The binder covers a largely nonpolar surface of a 3-oxoacyl-ACP reductase from Verrucomicrobiota: an exposed β-strand, the helices on either side, and nearby loops. A minibinder of 77 residues, it pairs its first strand with the target's strand and lays its second strand, two helices and loops over the surroundings.

Target sequence: MINISSVIGLIGNAGQANYAASKAGLIGLTKSLAREFASRSVTVNAIAPGFIVTDMTDALSDELKDGIKSKIPLGELGEVDDISNAVEYLAGSGGKYITGQVLTVDGGMVI

Starting binder: MKKRYLIVESRRPEDGEIKQDIYAVDIDTLEIYDLTEVAKKGKVKGVSEKLVKVDPEKVESNNILKIILKELKKLNQ

Modelled complex:
Amino acid sequence: MINISSVIGLIGNAGQANYAASKAGLIGLTKSLAREFASRSVTVNAIAPGFIVTDMTDALSDELKDGIKSKIPLGELGEVDDISNAVEYLAGSGGKYITGQVLTVDGGMVI
Amino acid sequence: MKKRYLIVESRRPEDGEIKQDIYAVDIDTLEIYDLTEVAKKGKVKGVSEKLVKVDPEKVESNNILKIILKELKKLNQ
């Protein structure tokens, strides 16, 4: 679920600071779990989505969507397939030797 | 194929703040565990023994989890 207020908060200065802090927590958690599980040959990786087009984001006005796009370096909202492809890579053969990594799929919104 | 967990971040507004929800998904069984409280503490020792399963109703409303579960189901076919 993408909540309208969470996305609006991400494009403001305060929202970007909050996002950076929460990303640091996600990175730490992911690396810690990866270390704990590595001895069992279990990998642990994370996906951190940005602004993805869903039924919830379709309810946003075109004006609000355009404002959000202007804050995304790639200039577009993400699509469902952008998340699906990241999942396929990490869960499939491409992710076999990857652990402890956070893949941010947000068009560069928070870099 | 080795066992894998995929951690998923989702954000929502609450009380004028952006709240972070963090889940772990077992990519083989599709079981979902809530790691939000663990992430707030920043300590993860023994987490595998303290995992809290997600209420299925919560999963139904989460668009990011729906996308991930749909792709994992496809990969497991």

All structures and outcomes here are computed predictions, unchecked by experiment. Each candidate makes its swaps on the reference, meaning the best design so far, and is compared with it. Residues belong to the binder unless marked as the target's.

Q: R12 on the first strand has no steady contact, P13 grazes target N3 and S6, and I18 on the second strand rests against target S6. How would you rate R12→Y, P13→K and I18→V for binding?

A: Harmful, by prediction, so the start remains the reference. Y12 only brushes target S5, K13 and V18 brush target G9, and E9 loses its backbone hydrogen bond to target I47. The strand pairing may be fraying.

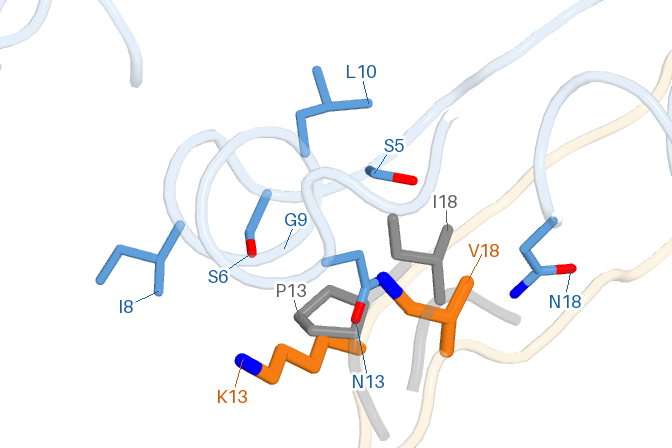
I18→V and P13→K near target S5, S6 and G9, with old side chains gray, new ones orange and target residues blue. In every panel, a dashed line is a polar contact in that particular model; only those that persist from model to model count as bonds in the text.

Q: V38 on the first helix skims target L29, loop residue V44 lies against target L29 and S32, and N63 on the second helix meets target T54. Do V38→L, V44→Y and N63→E make a better binder?

A: Yes, they are predicted to, and this becomes the reference. Y44 adds target G28 and a backbone hydrogen bond to target S32, while the backbones of G46 and V47 bond to target E36. L38 and E63 make little contact. The ring probably settles the loop over the space a glycine leaves, though no swap is isolated.

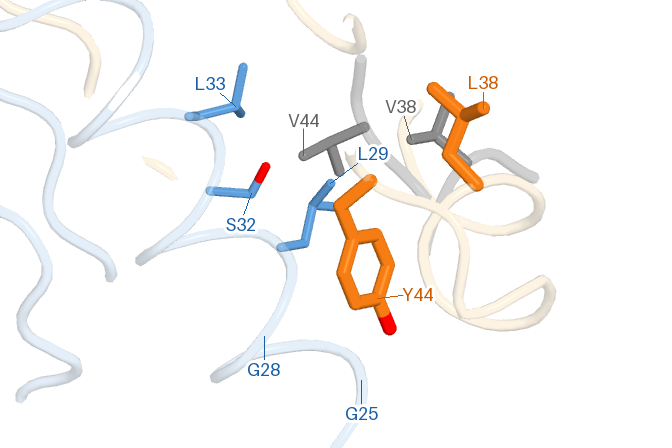
V44→Y and V38→L beside target G28, L29 and S32.

Q: I64 on the second helix sits against target P49, while helical T36 and K74 have no steady partners. Could you say whether the binder attaches better after T36→D, I64→Y and K74→E?

A: No, it is expected to attach less well. Y64 adds target I52 and T54 and bonds to the backbone of target G50 and I52, but E9, Q20 and S48 lose packing. Those losses, or the added negative charge, may outweigh the gain.

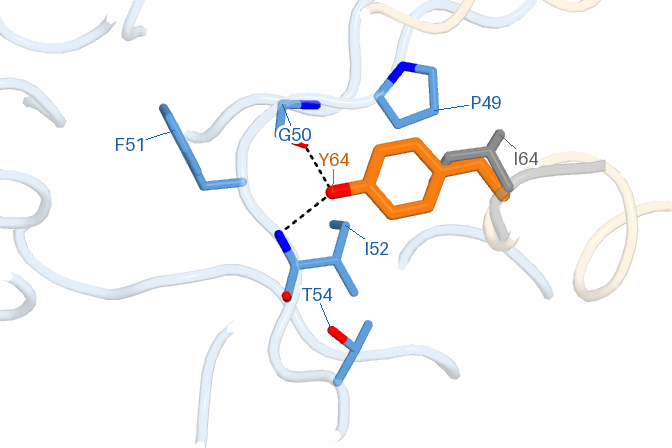
I64→Y among target P49, G50, I52 and T54.

Q: I18 now leans on target L10, E63 grazes target M56, and I64 meets target P49. What is your call on I18→V, E63→N and I64→L: keep, cut or indifferent?

A: Cut; predicted binding worsens. V18 and L64 keep the same partners, and N63 gives up only a faint touch. The contacts do not explain this result.

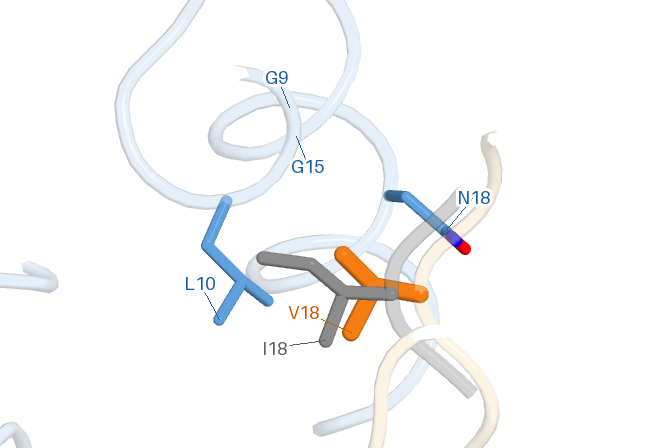
I18→V near target G9 and L10.

Q: A39 on the first helix skims target G25 and L29. On the second, E71 touches target S84 and V87 near the like-charged target E88, which L75 contacts. How would you rate A39→Y, E71→R and L75→S?

A: Most likely harmful, the prediction says. R71 forms a salt bridge with target E88, but S75 loses contact. Y39 settles on target G25 and L29 and bonds to the backbone of target S22, which Q20 releases. Displacing Q20 or removing the leucine could offset the better charge match.

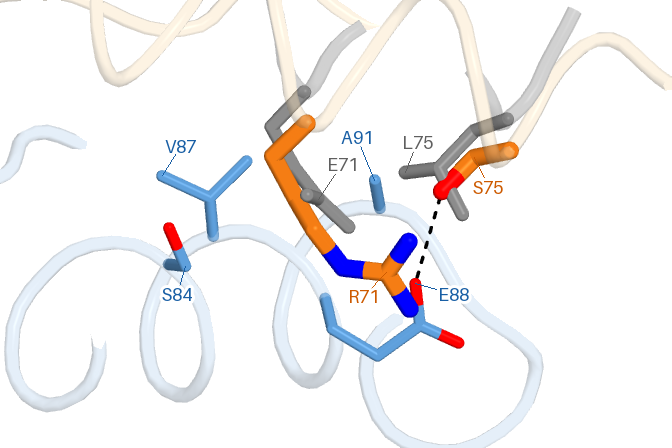
E71→R and L75→S facing target S84, V87 and E88.

Q: E9 on the first strand lies against target L26 and A48 and pairs with the backbone of target I47. I67 on the second helix contacts target V80 and I83. Do E9→Y and I67→N make a better binder?

A: No, a far worse one, as modelled. Y9 reaches target Y19 and S22, but Q20 loses its bond to target S22, I22 leaves target L26, and N67 retains only target V80. The ring may crowd its neighbours, and asparagine probably suits the oily patch poorly.

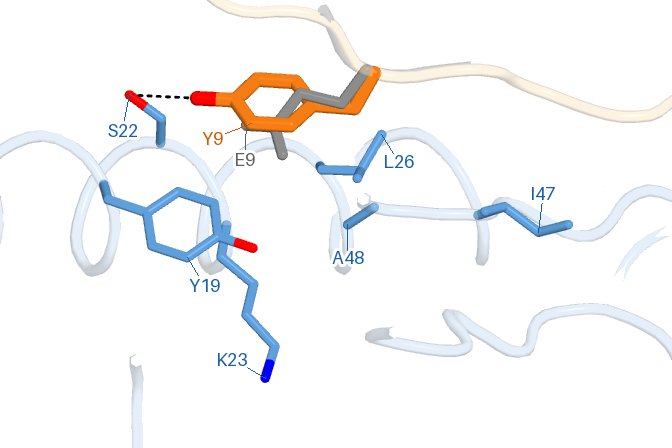
E9→Y beside target Y19, S22 and L26.

Q: Q20 on the second strand touches target S22 and bonds to its backbone, and I68 on the second helix rests on target V87. Could you say whether the binder attaches better after Q20→E and I68→V?

A: No, predicted binding is about as before, and the reference stands. V68 still reaches target V87, E20 merely grazes target S22, and S48 gains a hydrogen bond to target R40. The Q20 bond seems dispensable, or at least replaceable.

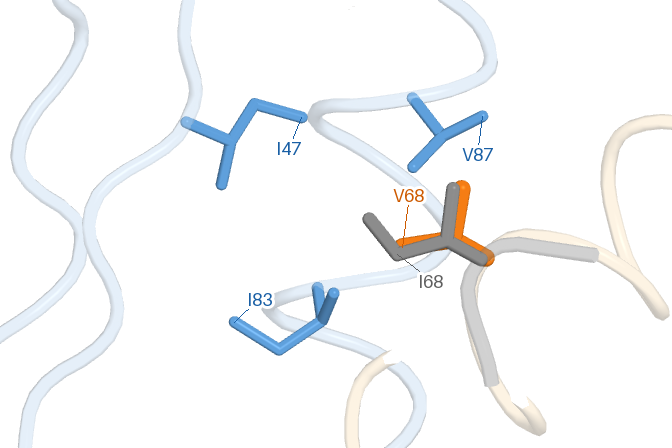
I68→V near target I47, I83 and V87.

Q: Along the first strand, L6 contacts target I47 and V87, V8 brushes target I47, and E9 meets target L26 and A48. Keep, cut or indifferent for L6→T, V8→I and E9→Y?

A: Cut; computed binding worsens sharply. T6 loses target V87, I8 adds nothing, and Y9 again spreads onto target Y19 and S22 as Q20 withdraws. R4 also loses its bond to target L90. Crowding and thinner nonpolar packing may both contribute.

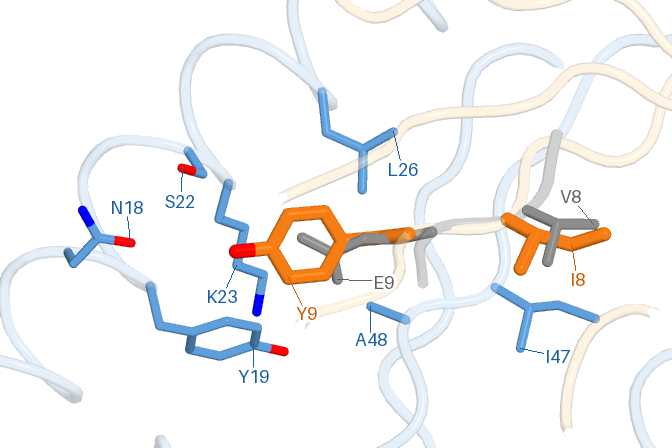
E9→Y and V8→I with target Y19, S22, L26 and I47.

Q: K2 in the opening loop skims target K96, and E9 contacts target L26 and A48 while pairing with target I47. How would you rate K2→I and E9→W?

A: Very harmful, by prediction. I2 rests against target K96. W9 adds target Y19, S22 and K23 but loses the backbone pairing, and Q20 and I22 leave their usual partners. The large ring plausibly cannot fit without shifting the strands.

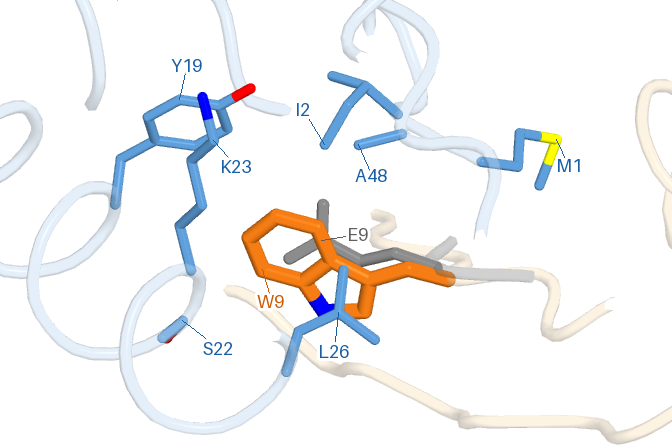
E9→W among target Y19, S22, K23 and L26.

Q: K2 makes only glancing contact with target K96, and A24 on the second strand has no steady partner. Do K2→R and A24→L make a better binder?

A: Yes, in the model they do, and both enter the reference. R2 lies against target S41 and T43, and L24 lightly meets target L33. Arginine may secure the end of the strand pairing while leucine fills space, but their shares cannot be separated.

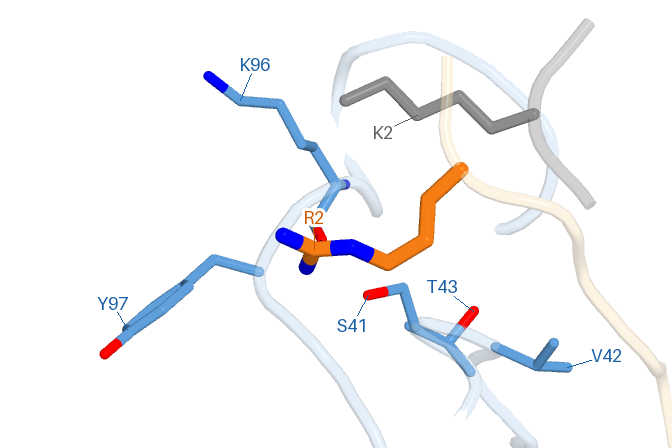
K2→R near target S41, T43 and K96.

Q: Y5 on the first strand contacts target F37, V42 and V44 and pairs with target T43 and N45. Y44 covers target G28, L29 and S32, and E71 touches target S84 and V87. Could you say whether the binder attaches better after Y5→F, Y44→Q and E71→D?

A: No, it is predicted to attach less well, and in a different position. F5 pairs with target I47, Q44 has no steady contact, and D71 lands on target L33 near the acidic target E36. The tyrosines may help set the alignment, though the shift obscures each swap's role.

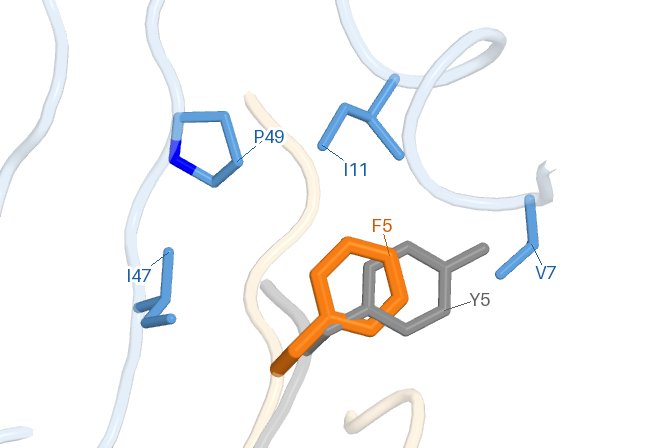
Y5→F near target I47 and P49, with the old binder laid onto the new pose.

Q: I7 on the first strand nestles against target T30, V44 and A46, P13 meets target I2 and S6, and Q20 bonds to target S22. What is your call on I7→A, P13→K and Q20→E: keep, cut or indifferent?

A: Cut; modelled binding worsens. A7 keeps its backbone pairing but loses target T30 and V44, while K13 and E20 make only faint contacts. Since Q20→E appears in an earlier neutral candidate, lost packing at position 7 or 13 is the likelier cause.

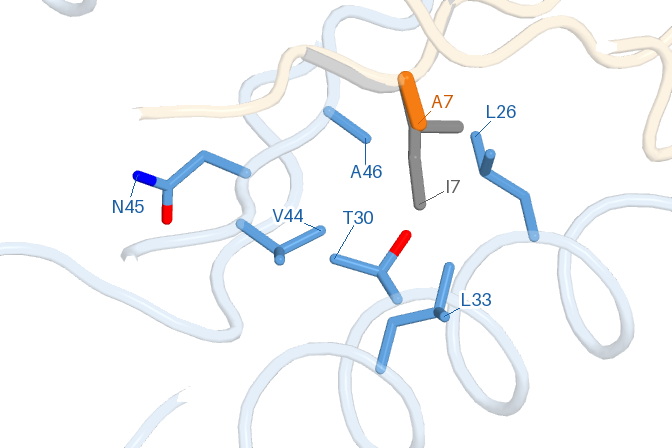
I7→A facing target T30, V44 and A46.

Q: L6 contacts target I47 and V87, L24 grazes target L33, and E71 touches target S84 and V87. How would you rate L6→W, L24→F and E71→Y?

A: Severely harmful, as computed. W6 adds target L90 and A91, and F24 covers target L33, F37 and V44. However, Y71 loses target V87, and R4 loses its bonds to target L90 and G92. The rings may wedge the surfaces apart.

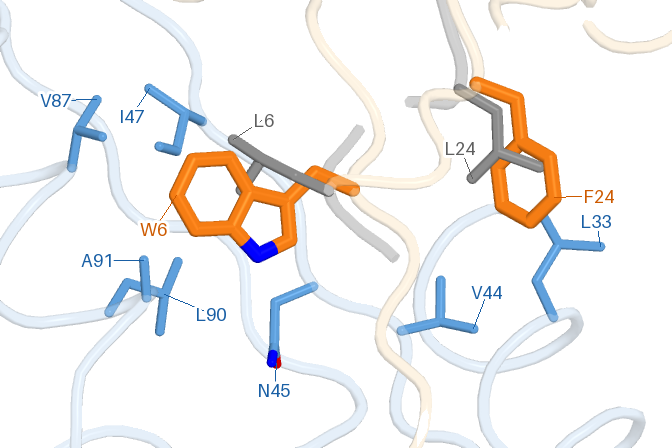
L6→W and L24→F with target L33, V44, V87 and L90.

Q: Q20 bonds to target S22, Y44 covers target G28, L29 and S32 and bonds to the backbone of target G25, and E71 sits near target E88. Do Q20→N, Y44→W and E71→M make a better binder?

A: No, a worse one is predicted. W44 covers the same patch without the bond to target G25, and both N20 and R11 lack a bond to target S22. M71 meets target E88 without repulsion, which apparently does not repay the lost hydrogen bonds.

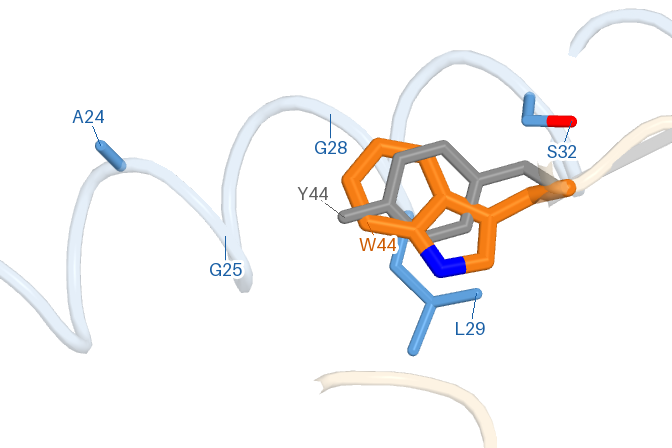
Y44→W over target G25, G28, L29 and S32.

Q: E17 on the second strand brushes target S6, loop residue I27 rests on target A91, and E71 touches target S84 and V87 near target E88. Could you say whether the binder attaches better after E17→V, I27→V and E71→R?

A: Yes, it is expected to attach better, and this becomes the reference. The valines keep the old contacts, R71 forms a salt bridge with target E88, and E9 gains one with target K23. Turning repulsion into attraction probably helps, although the earlier candidate with E71→R shows that accompanying swaps matter.

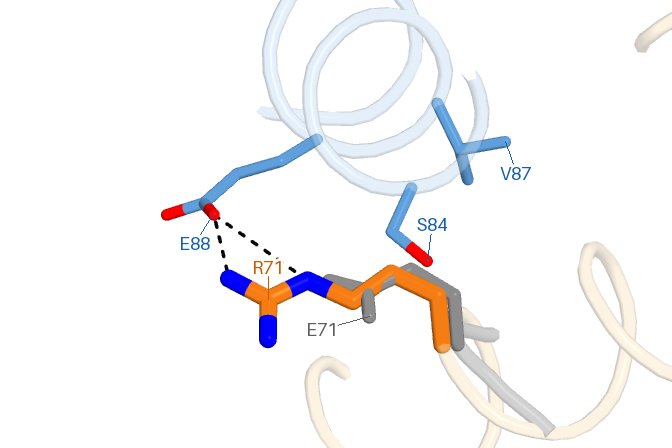
E71→R beside target S84, V87 and E88.

Q: Loop residue G16 skims target S6, I22 on the second strand contacts target L26, and E63 now hydrogen-bonds to target T54. Keep, cut or indifferent for G16→L, I22→F and E63→N?

A: Cut; predicted binding falls steeply. L16 makes only light contact, F22 stays on target L26, and N63 touches target T54 without bonding. R11 loses its bond to target S22, and P13 leaves target I2. Replacing glycine may strain the turn, but the contacts hardly explain so large a drop.

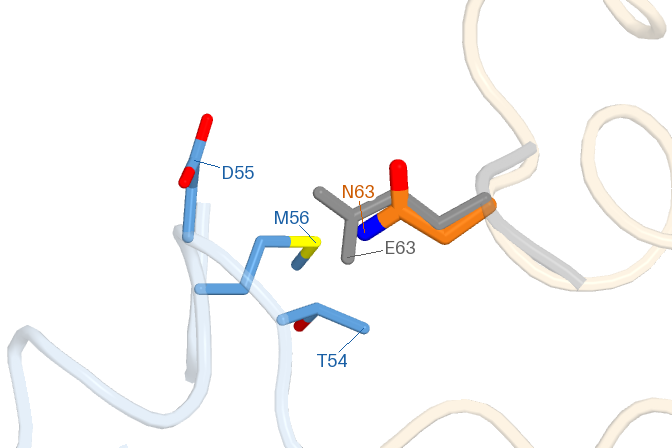
E63→N near target T54, D55 and M56.

Q: K3 in the opening loop touches target V42 and pairs with target T43, while E9 and R71 form salt bridges with target K23 and E88 respectively. How would you rate K3→Y, E9→Y and R71→K?

A: Most likely harmful to predicted binding, so the reference stays. Y3 and K71 preserve the old contacts, but Y9 trades its salt bridge for packing against target Y19 and S22, and M1 and R2 lose interactions. A ring at position 9 is again suspect, though never tried alone.

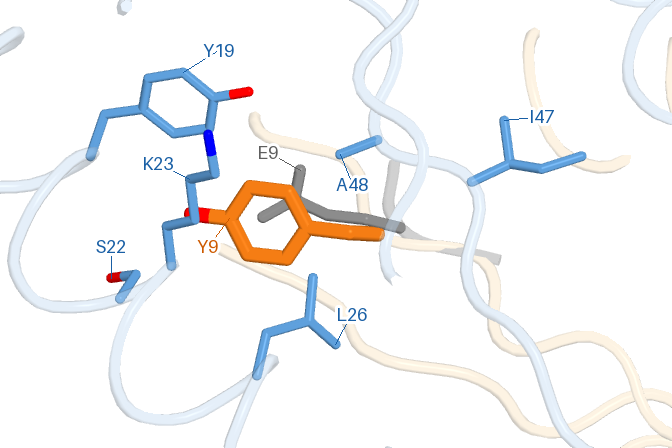
E9→Y with target Y19, S22, K23 and L26.

The best design carries K2→R, E17→V, A24→L, I27→V, V38→L, V44→Y, N63→E and E71→R. It is predicted to bind far better than the start, with a confidently modelled interface.

Final binder: MRKRYLIVESRRPEDGVIKQDIYLVDVDTLEIYDLTELAKKGKYKGVSEKLVKVDPEKVESNEILKIILKRLKKLNQ

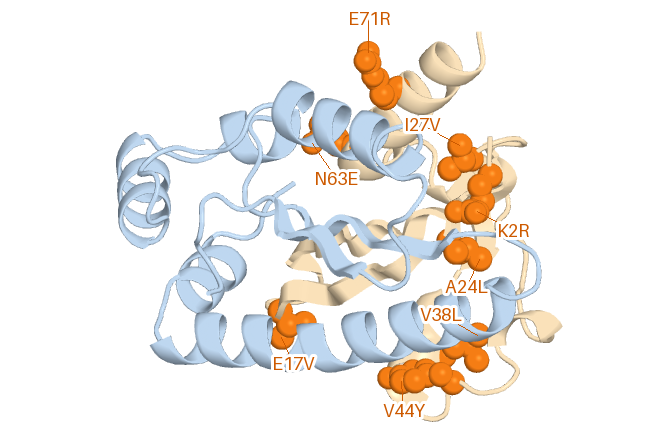
The final complex, with the target pale blue, the binder pale orange and side chains that differ from the start as orange spheres.

Against this target, the predictions favor a binder whose positions 3, 5, 7 and 9 pair with the backbone of target T43, N45 and I47, with Y5 and I7 covering the adjacent nonpolar surface. On one flank they favor tyrosine at 44, lying over target G28 and bonding to target G25. On the other they favor aliphatic side chains at 64, 67, 68, 72 and 75, glutamate at 63 beside target T54, and arginine at 71 opposite target E88. Arginine at 2 with leucine at 24 is also preferred.

Because the swaps come in groups, these preferences are inferences. The predictions argue against replacing the glutamate at 9 with a ring, adding bulk at 6 and 24 together, or putting small or polar side chains at 6, 7, 67 and 75. Extra contact seems most useful when it leaves the strand pairing and neighbouring interactions intact.